# Mutating a nanobody against an Actinoplanes PCC domain-containing protein

Target, a PCC domain-containing protein from Actinoplanes: MDIESDGSRIFVRVDRGEDVVATVRLAVERLDLSAAVVTSGVGMVQAAELGSAAGGGKRSFPGLLDLSSLSGSVLRRHGTQVARLQAVLNDARNRTVGGRLIAARCHGVVGVLLAAVDLSMDVSEPPR

Starting nanobody, numbered sequentially along the chain: EVQLVESGGGLVQAGGSLRLSCVASGITIEFLPLAWYRQPPGNERDWVATIHLDVKKYADSVKGRFTVSRDNAKNTLYLQMNSLEPEDTATYYCWDDNYEIWGQGTLVTVSS

Here is the predicted structure of the unmutated complex.
Amino acid sequence: MDIESDGSRIFVRVDRGEDVVATVRLAVERLDLSAAVVTSGVGMVQAAELGSAAGGGKRSFPGLLDLSSLSGSVLRRHGTQVARLQAVLNDARNRTVGGRLIAARCHGVVGVLLAAVDLSMDVSEPPR
Amino acid sequence: EVQLVESGGGLVQAGGSLRLSCVASGITIEFLPLAWYRQPPGNERDWVATIHLDVKKYADSVKGRFTVSRDNAKNTLYLQMNSLEPEDTATYYCWDDNYEIWGQGTLVTVSS
């Protein structure tokens, strides 16, 4: 991973073999941000997993997909970063899938743009 | 189906040690942020420890006594608990923030 920051704007380069969501969490932690908003994510991924809208399930996509949109938040819970990201991905035939991005392995490079949020957004309560 | 199953709880005297396990199925835990929580009798769940990749965090009440670790080959999360105190008595749960699931819990009772 590589991180470039100009204050409130942050660019994260996800390298080949790295997980996109895990890398975003780690970047926010290394910058010691209380919160961040993900505004863009673009690149090729494989082995993507999307969450179900109803919760509790996942949909797995073992092949290559083109990540065309990534957005959401990274918040702190007990000093650890909690990411909730929504993704739009396309296959080789331009069929689109979308949902909460649980995991995706970078194939080549993925660029992610974040904005730092200057407010305390630490979630102190346990998950429900 | 994604499941987390805790084990290793039991009765132990103050000053003793226990090692808890959380076996995951239906997911690979290597890259997941995983946590231990505990619920003392009659109280809400409290955060204990979190592991994500090589980053480990602990609640102040357990720092220096508890160690969280992960065995990727066994897809298992561990909590090593040393120098146990009666206040550590609780049901211990593992939590996966990415899939938003709890385990069923394992009871730890520390007698004085």
């Amino acid at each position: 991973m590589d991180i470039e920051s100009d204050g409130s704007r942050i660019f994260v380069r996800v390298d080949r073999g790295e997980d996109v969501v895990a890398t975003v969490r780690l970047a926010v932690e290394r910058l010691d941000l209380s919160a961040a908003v993900v505004t863009s994510g673009v690149g090729m991924v494989q082995a993507a997993e999307l969450g179900s809208a109803a919760g509790g399930g996942k949909r797995s996509f073992p092949g290559l997909l083109d990540l065309s949109s990534l957005s959401g938040s990274v918040l702190r819970r007990h000093g650890t970063q909690v990411a909730r990201l929504q993704a739009v991905l396309n296959d080789a035939r331009n069929r689109t899938v979308g949902g909460r991005l649980i995991a995706a392995r970078c194939h080549g490079v993925v660029g992610v743009l974040l904005a730092a949020v200057d407010l305390s957004m630490d979630v102190s309560e346990p998950p429900r | 189906e994604v499941q987390l199953v805790e084990s290793g709880g039991g009765l132990v005297q103050a000053g003793g040690s226990l090692r808890l396990s959380c076996v995951a199925s239906g997911i690979t835990i290597e890259f997941l942020p995983l946590a231990w929580y505990r619920q003392p009798p009659g109280n809400e769940r409290d955060w204990v420890a979190t592991i994500h990749l090589d980053v480990k965090k602990y609640a102040d009440s357990v720092k220096g006594r508890f160690t969280v670790s992960r065995d990727n080959a066994k897809n298992t999360l561990y909590l090593q608990m040393n120098s146990l105190e009666p206040e550590d008595t609780a049901t211990y749960y593992c939590w996966d923030d990415n899939y938003e699931i709890w385990g069923q819990g394992t009871l730890v009772t520390v007698s004085s």

All structures and binding effects described here are computed predictions, not laboratory measurements.

## N98D

N98D is flagged for a large predicted gain in affinity over the starting design. In the binder's CDR3, N98 hydrogen bonds to R25 on a target helix and to the backbone of target I102. Aspartate gives up the I102 hydrogen bond but forms a salt bridge with R25, while keeping its packing on I102 and its backbone bond to target R100.

Pairing an acid with arginine plausibly drives the gain, though other contacts shift too. Binder F31 now engages target D19, A22 and R25, and packing on target P127 is lost. This variant becomes the current lead.

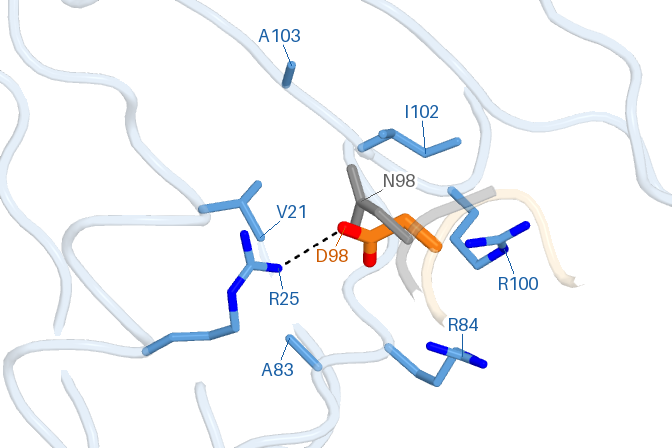
N98D near target R25, R100 and I102, with the old side chain gray, the new one orange and target residues blue. Throughout, dashed lines are the polar contacts of just the one model drawn; the discussion ignores those that don't recur across predictions.

## Y99L

Consider Y99L: relative to the current lead, predicted affinity is much lower. The binder's Y99, also in CDR3, hydrogen bonds to target E49, packs against K58 and I102, and makes a backbone hydrogen bond with G56. Leucine retains only the I102 contact. It has neither a polar tip nor a flat ring, which likely explains the loss, and new packing of binder I27 on target K58 does not compensate.

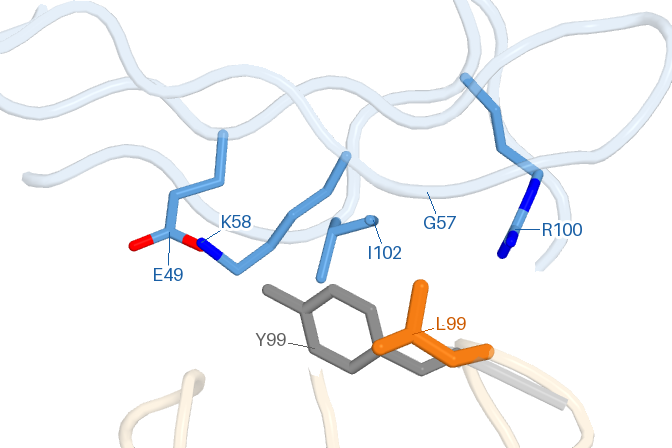
Y99L beside target E49, K58 and I102.

## P33Y + Y99F

With P33Y + Y99F in place, binding is predicted to be much weaker than for the current lead. The binder's P33, in CDR1, normally rests against target R25, and tyrosine adds considerable bulk there. Phenylalanine at 99 removes the hydroxyl that reaches target E49. The complex cannot be modelled reliably, so the new contacts are unknown, and this variant alone cannot separate the two mutations.

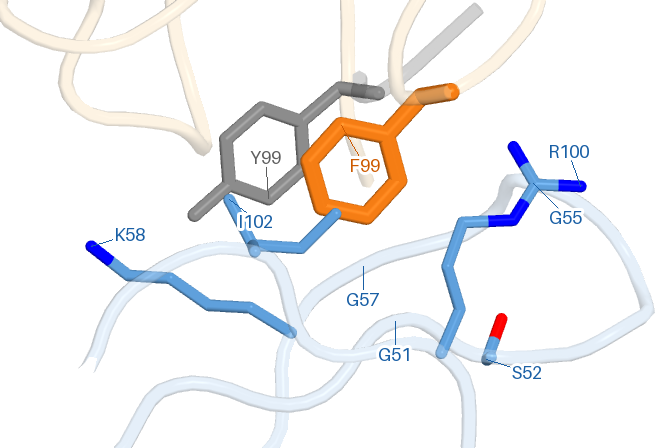
The Y99F mutation of this pair, with target K58, R100 and I102.

## I101P

The flag on I101P is a large predicted loss of affinity. The binder's I101 only grazes target G56, so its direct contacts do not explain the result, and the variant yields no trustworthy binding arrangement. Proline restricts the backbone and removes an amide hydrogen, so it may distort the CDR3 stretch that presents residues 97 to 100 to the target.

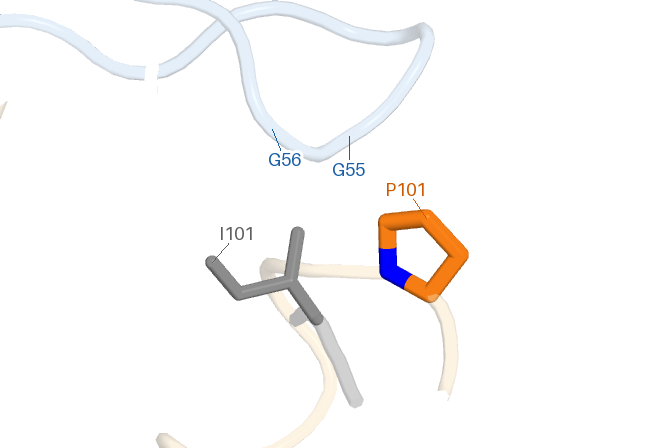
I101P laid onto the earlier design's pose, near target G55 and G56.

## Y99F

Now take Y99F alone: computed affinity falls far below that of the current lead. Again the binder cannot be placed on the target with confidence. Phenylalanine preserves the ring and lacks only the hydroxyl, which suggests that the hydrogen bond to target E49 is an important part of what tyrosine supplies. Since this mutation is so costly by itself, the earlier pair says little about P33Y.

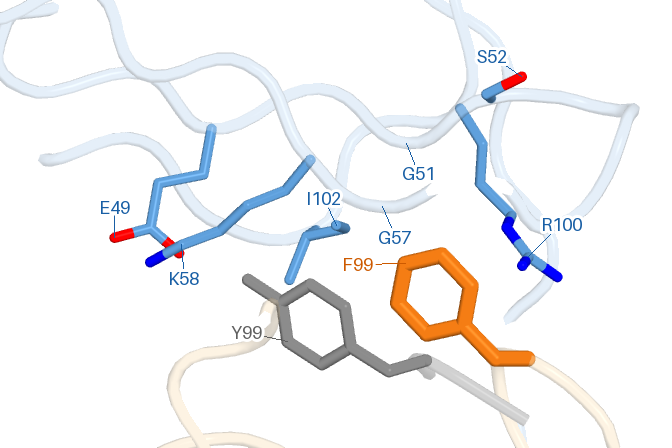
Y99F with target E49, K58, R100 and I102.

## G26S + K57A

With G26S + K57A, predicted binding is much weaker than for the current lead. Serine at CDR1 position 26 keeps the backbone hydrogen bond that glycine makes to target K58. In CDR2, the binder's K57 forms a salt bridge with target E29 and packs on G79, whereas alanine merely brushes H78. Shortening the lysine is the more visible cause, but a cost from replacing the flexible glycine cannot be excluded.

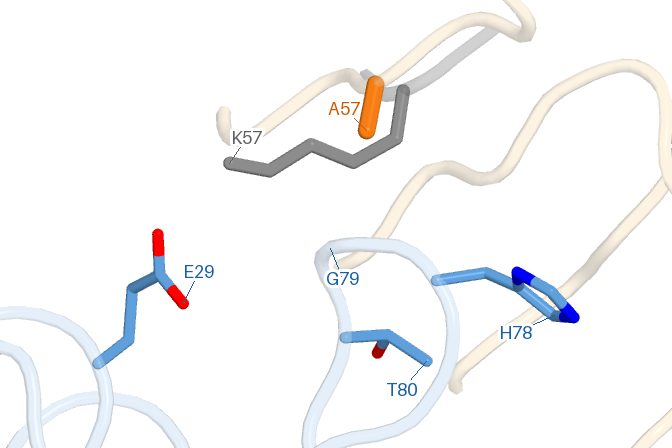
K57A near target E29, H78, G79 and T80.

## F31H

F31H raises a flag for a large drop in predicted affinity. In CDR1, the binder's F31 packs on target D19 and A22. Histidine keeps the D19 contact and the backbone hydrogen bond to target R25, but loses A22. A smaller, more polar ring probably covers that alanine less well.

The framework contacts also move. Binder Y37 loses its hydrogen bond to target E125, and W95 and W102 shift from target P126 to P127.

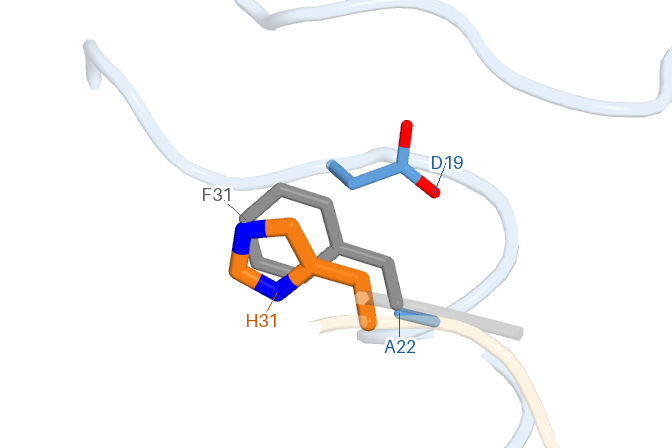
F31H beside target D19 and A22.

## Y99H

Consider Y99H, which leaves modelled affinity far below that of the current lead. Histidine still hydrogen bonds to target E49 and packs on K58 and I102, and only the backbone bond with G56 disappears. The contacts therefore explain the size of the loss poorly. One possibility is that the shorter side chain reaches E49 only by pulling the loop out of position, so that tyrosine's length matters along with its ring and polar tip.

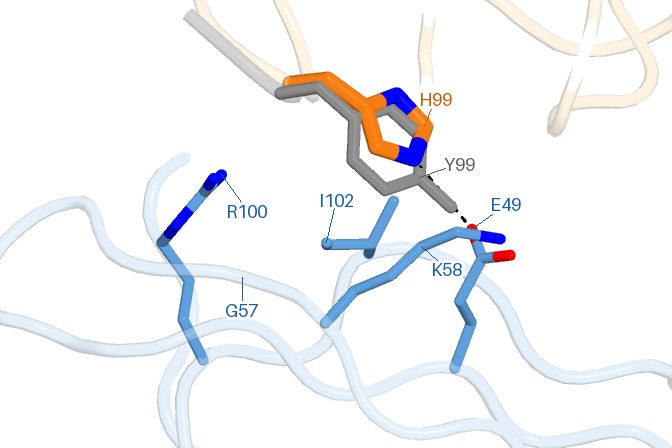
Y99H with target E49, K58 and I102.

## P33L

With P33L in place, binding is predicted to be stronger than for the current lead. Proline at this CDR1 position packs on target R25, while leucine extends to V82 on a target strand. A branched hydrocarbon side chain suits valine, and covering that nonpolar surface is a likely source of the gain. Binder K57 also picks up packing on target T80, although F31 loses its backbone bond to target R25. The current lead now carries P33L + N98D.

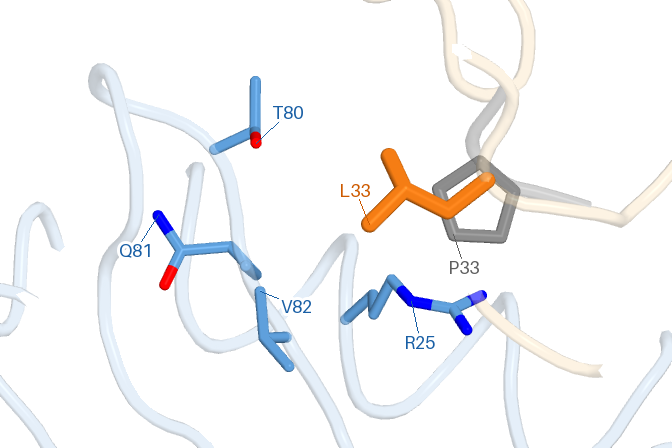
P33L among target R25, T80, Q81 and V82.

## Y99S

Y99S is flagged for a large predicted loss of affinity. No dependable model of the complex emerges. Serine has a hydroxyl, but holds it close to the backbone, probably too far from target E49, and it has no ring to lay against K58 and I102. Together with the leucine, phenylalanine and histidine variants, this suggests that the site needs tyrosine's whole shape and chemistry.

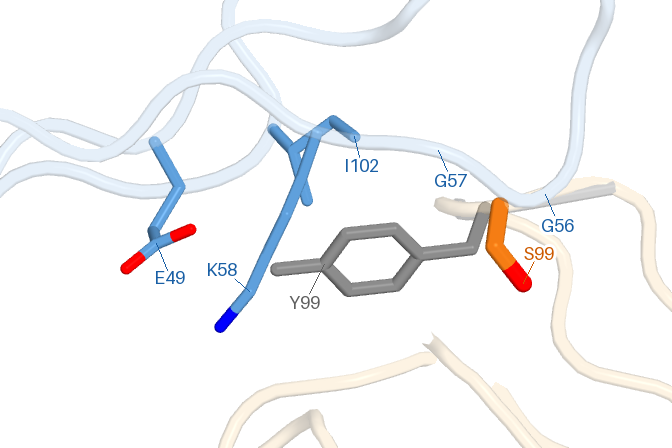
Y99S laid onto the earlier design's pose, near target E49, G56, K58 and I102.

## G26R + D97P

Consider G26R + D97P: predicted affinity is much lower than for the current lead. Arginine at 26 preserves the backbone hydrogen bond to target K58 and adds no new contact. In CDR3, the binder's D97 forms salt bridges with target R77 and R84, plus a backbone hydrogen bond to R84. Proline exchanges all of this for packing on target V82.

Leaving those arginines without the aspartate is a plausible cause, although neither mutation is tested alone. Binder F31 also loses contact with target A22, and Y37 its hydrogen bond to target E125.

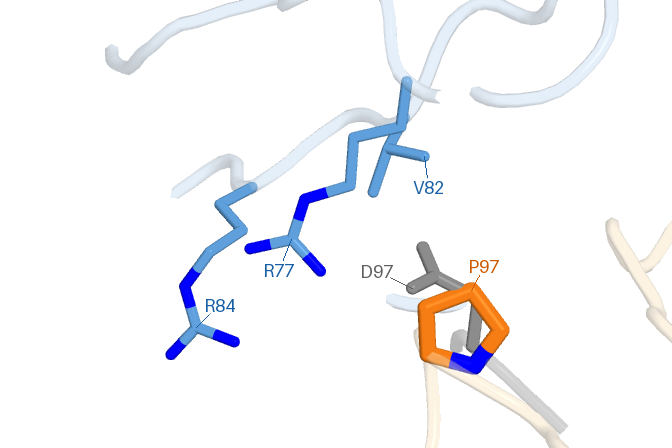
D97P with target R77, V82 and R84.

## K57N

With K57N in place, computed binding is much weaker than for the current lead. Asparagine still packs on target G79 and hydrogen bonds to T80, but it is short and neutral, and the salt bridge to E29 disappears. Elsewhere, binder E100 gains a salt bridge with target R100 and loses packing on R84. The new polar contacts apparently do not make up for removing the positive partner of target E29.

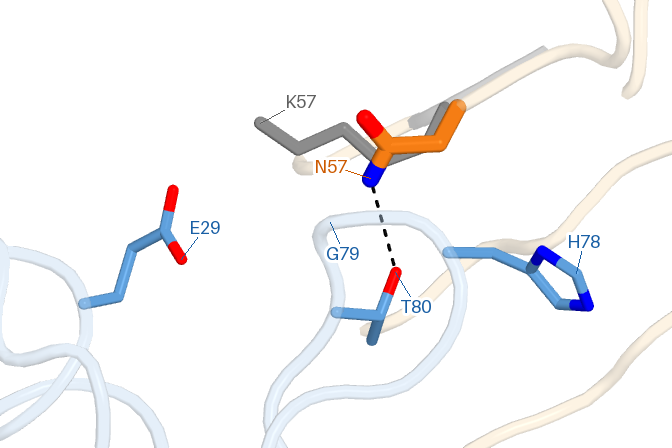
K57N near target E29, G79 and T80.

## D97E

D97E is flagged as a possible neutral change, with predicted affinity about level with the current lead. Glutamate keeps the salt bridges to target R77 and R84 and the backbone bond to R84, and adds packing on V82. These long, flexible arginines seem to accept an acid of either length. The extra contact brings no clear benefit, so the current lead keeps D97.

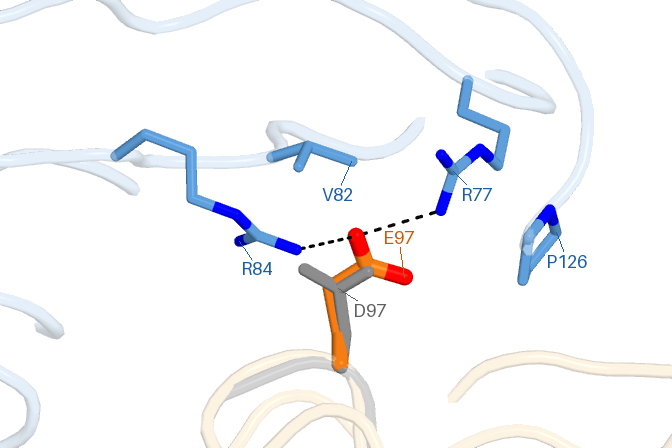
D97E beside target R77, V82 and R84.

## V55T + K57R

Take V55T + K57R: relative to the current lead, modelled affinity is sharply lowered. In CDR2, the binder's V55 packs on target E29, and threonine replaces that packing with a hydrogen bond. Arginine at 57 retains the E29 salt bridge but trades packing on target G79 and T80 for a hydrogen bond to the G79 backbone.

Binder F31 also loses target A22, and Y37 loses its bond to target E125. Lost packing may outweigh the added hydrogen bonds, though the cost cannot be assigned to either mutation. Keeping a salt bridge to E29 is evidently not sufficient.

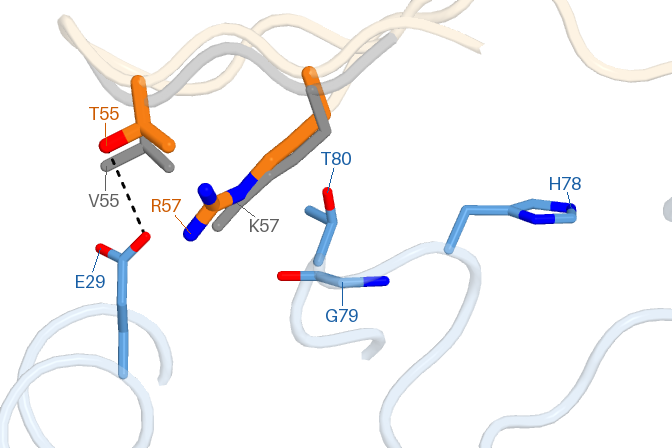
V55T + K57R with target E29, H78, G79 and T80.

## H52E

With H52E in place, binding is expected to be much weaker than for the current lead. The binder's H52, in CDR2, packs against A22 and R25 on the target helix. Glutamate forms a salt bridge with R25 but loses A22, and the neighboring binder residue L53 loses its packing on target L26.

Target R25 already has an acidic partner in binder D98. A second one may add little while sacrificing the ring's fit against the helix.

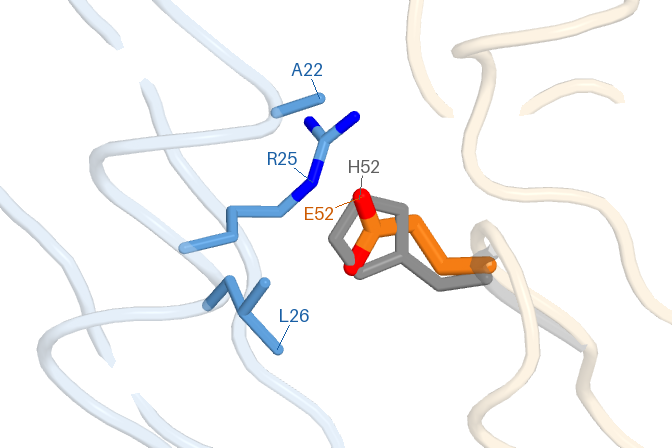
H52E against target A22, R25 and L26.

## D97G + Y99F

The flag on D97G + Y99F is a large loss of predicted affinity. Glycine removes the acid that pairs with target R77 and R84, and phenylalanine removes the hydroxyl directed at target E49. The binding arrangement is too uncertain to read new contacts from it. Y99F was already very damaging alone in an earlier lead, so this variant does not reveal the separate cost of D97G.

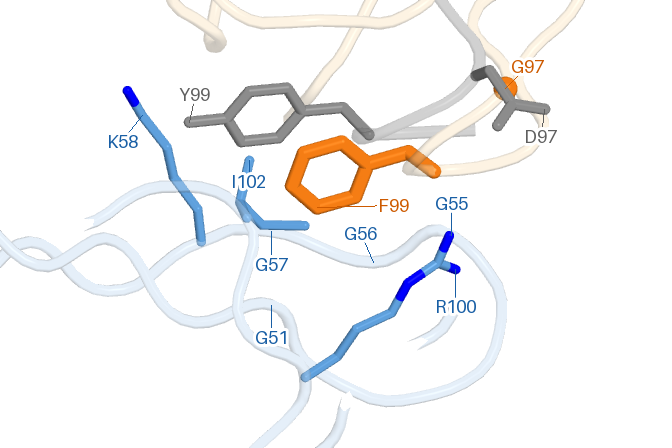
D97G + Y99F, with target G56, K58, R100 and I102 among the residues drawn.

## L33D

Consider L33D, which lowers predicted affinity relative to the current lead. Aspartate gives up leucine's packing on target V82 and makes only glancing contact with R25 and Q81. It forms no salt bridge despite the nearby arginine, and the return of the backbone bond between binder F31 and target R25 does not offset the loss. This supports the inference that position 33 benefits from nonpolar reach toward V82.

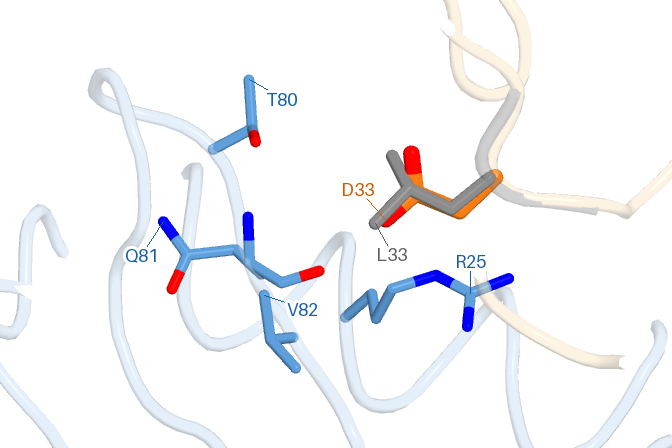
L33D near target R25, Q81 and V82.

## K57H

With K57H, modelled binding is weaker than for the current lead, though the drop is smaller than with K57N. Histidine preserves packing on target G79 and T80 and hydrogen bonds to E29 and the G79 backbone. Elsewhere, binder Y37 loses its bond to target E125. A mostly neutral histidine probably replaces lysine's salt bridge only in part, while staying in touch with E29 may explain why it fares better than asparagine.

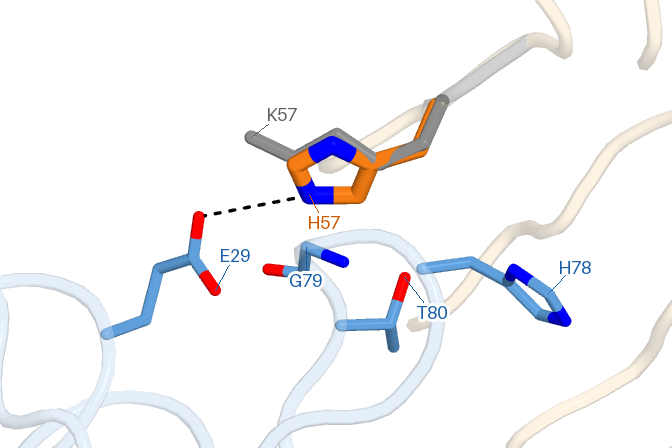
K57H with target E29, G79 and T80.

## V55R + D98N

V55R + D98N is flagged for a predicted gain in affinity over the current lead. Arginine at 55 keeps valine's packing on target E29 and adds a salt bridge to it, while binder K57 gives up its own. Position 98 returns to asparagine, exchanging the salt bridge with target R25 for hydrogen bonds to R25 and the I102 backbone. Binder L33 and F31 gain contacts with target R25, although F31 loses A22.

Arginine's combination of packing and charge is an attractive explanation, especially as aspartate at 98 was favored earlier. However, neither mutation is tested alone in this background, so the credit belongs to the pair. Both are carried forward.

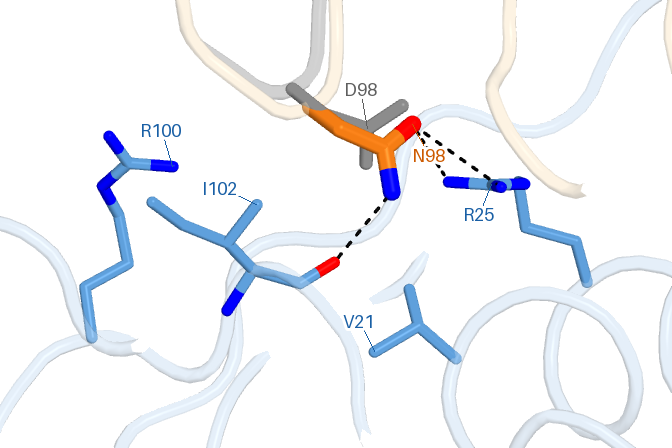
The D98N mutation of this pair, with target V21, R25, R100 and I102.

## The resulting design

This last variant is the best overall. With position 98 back to asparagine, it differs from the start by P33L + V55R. Its complex is modelled with confidence, and its predicted binding is much stronger than that of the starting nanobody.

Final sequence: EVQLVESGGGLVQAGGSLRLSCVASGITIEFLLLAWYRQPPGNERDWVATIHLDRKKYADSVKGRFTVSRDNAKNTLYLQMNSLEPEDTATYYCWDDNYEIWGQGTLVTVSS

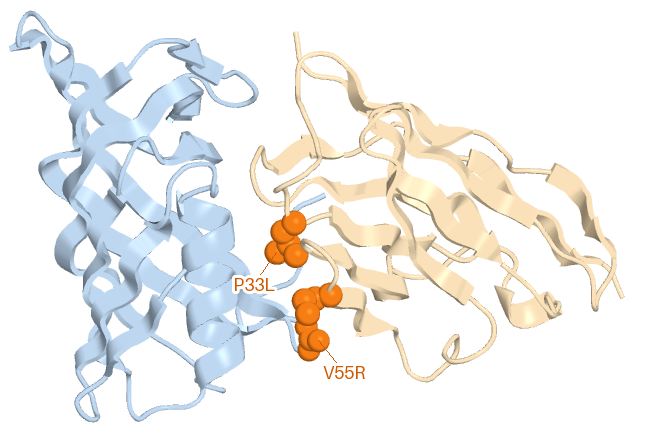
The whole final complex, with the target pale blue, the binder pale orange and the side chains that differ from the start as orange spheres.

## What this target wants from a binder

In CDR3, the predictions favor tyrosine at 99, where it reaches target E49 and lies against K58 and I102. They favor an acid at 97, either aspartate or glutamate, facing target R77 and R84. Position 98 supplies a polar partner for target R25: aspartate is preferred in the starting background, while asparagine appears alongside R55 in the best design.

In CDR1 and CDR2, the predictions favor leucine at 33 against target V82, and phenylalanine at 31 and histidine at 52 near target D19, A22 and R25. Target E29 appears to want a long, positive side chain, supplied first by binder K57 and finally by R55, with K57 still packing on target T80. Binder framework residues Y37, W47 and W102, along with W95 and E100 in CDR3, also contact the target, but their preferences are untested.

The predictions argue against replacing binder Y99 with leucine, phenylalanine, histidine or serine, placing proline at 101, or putting a shorter neutral residue at 57. They also disfavor trading packing for polarity at 31, 33 and 52, even where the trade creates a salt bridge.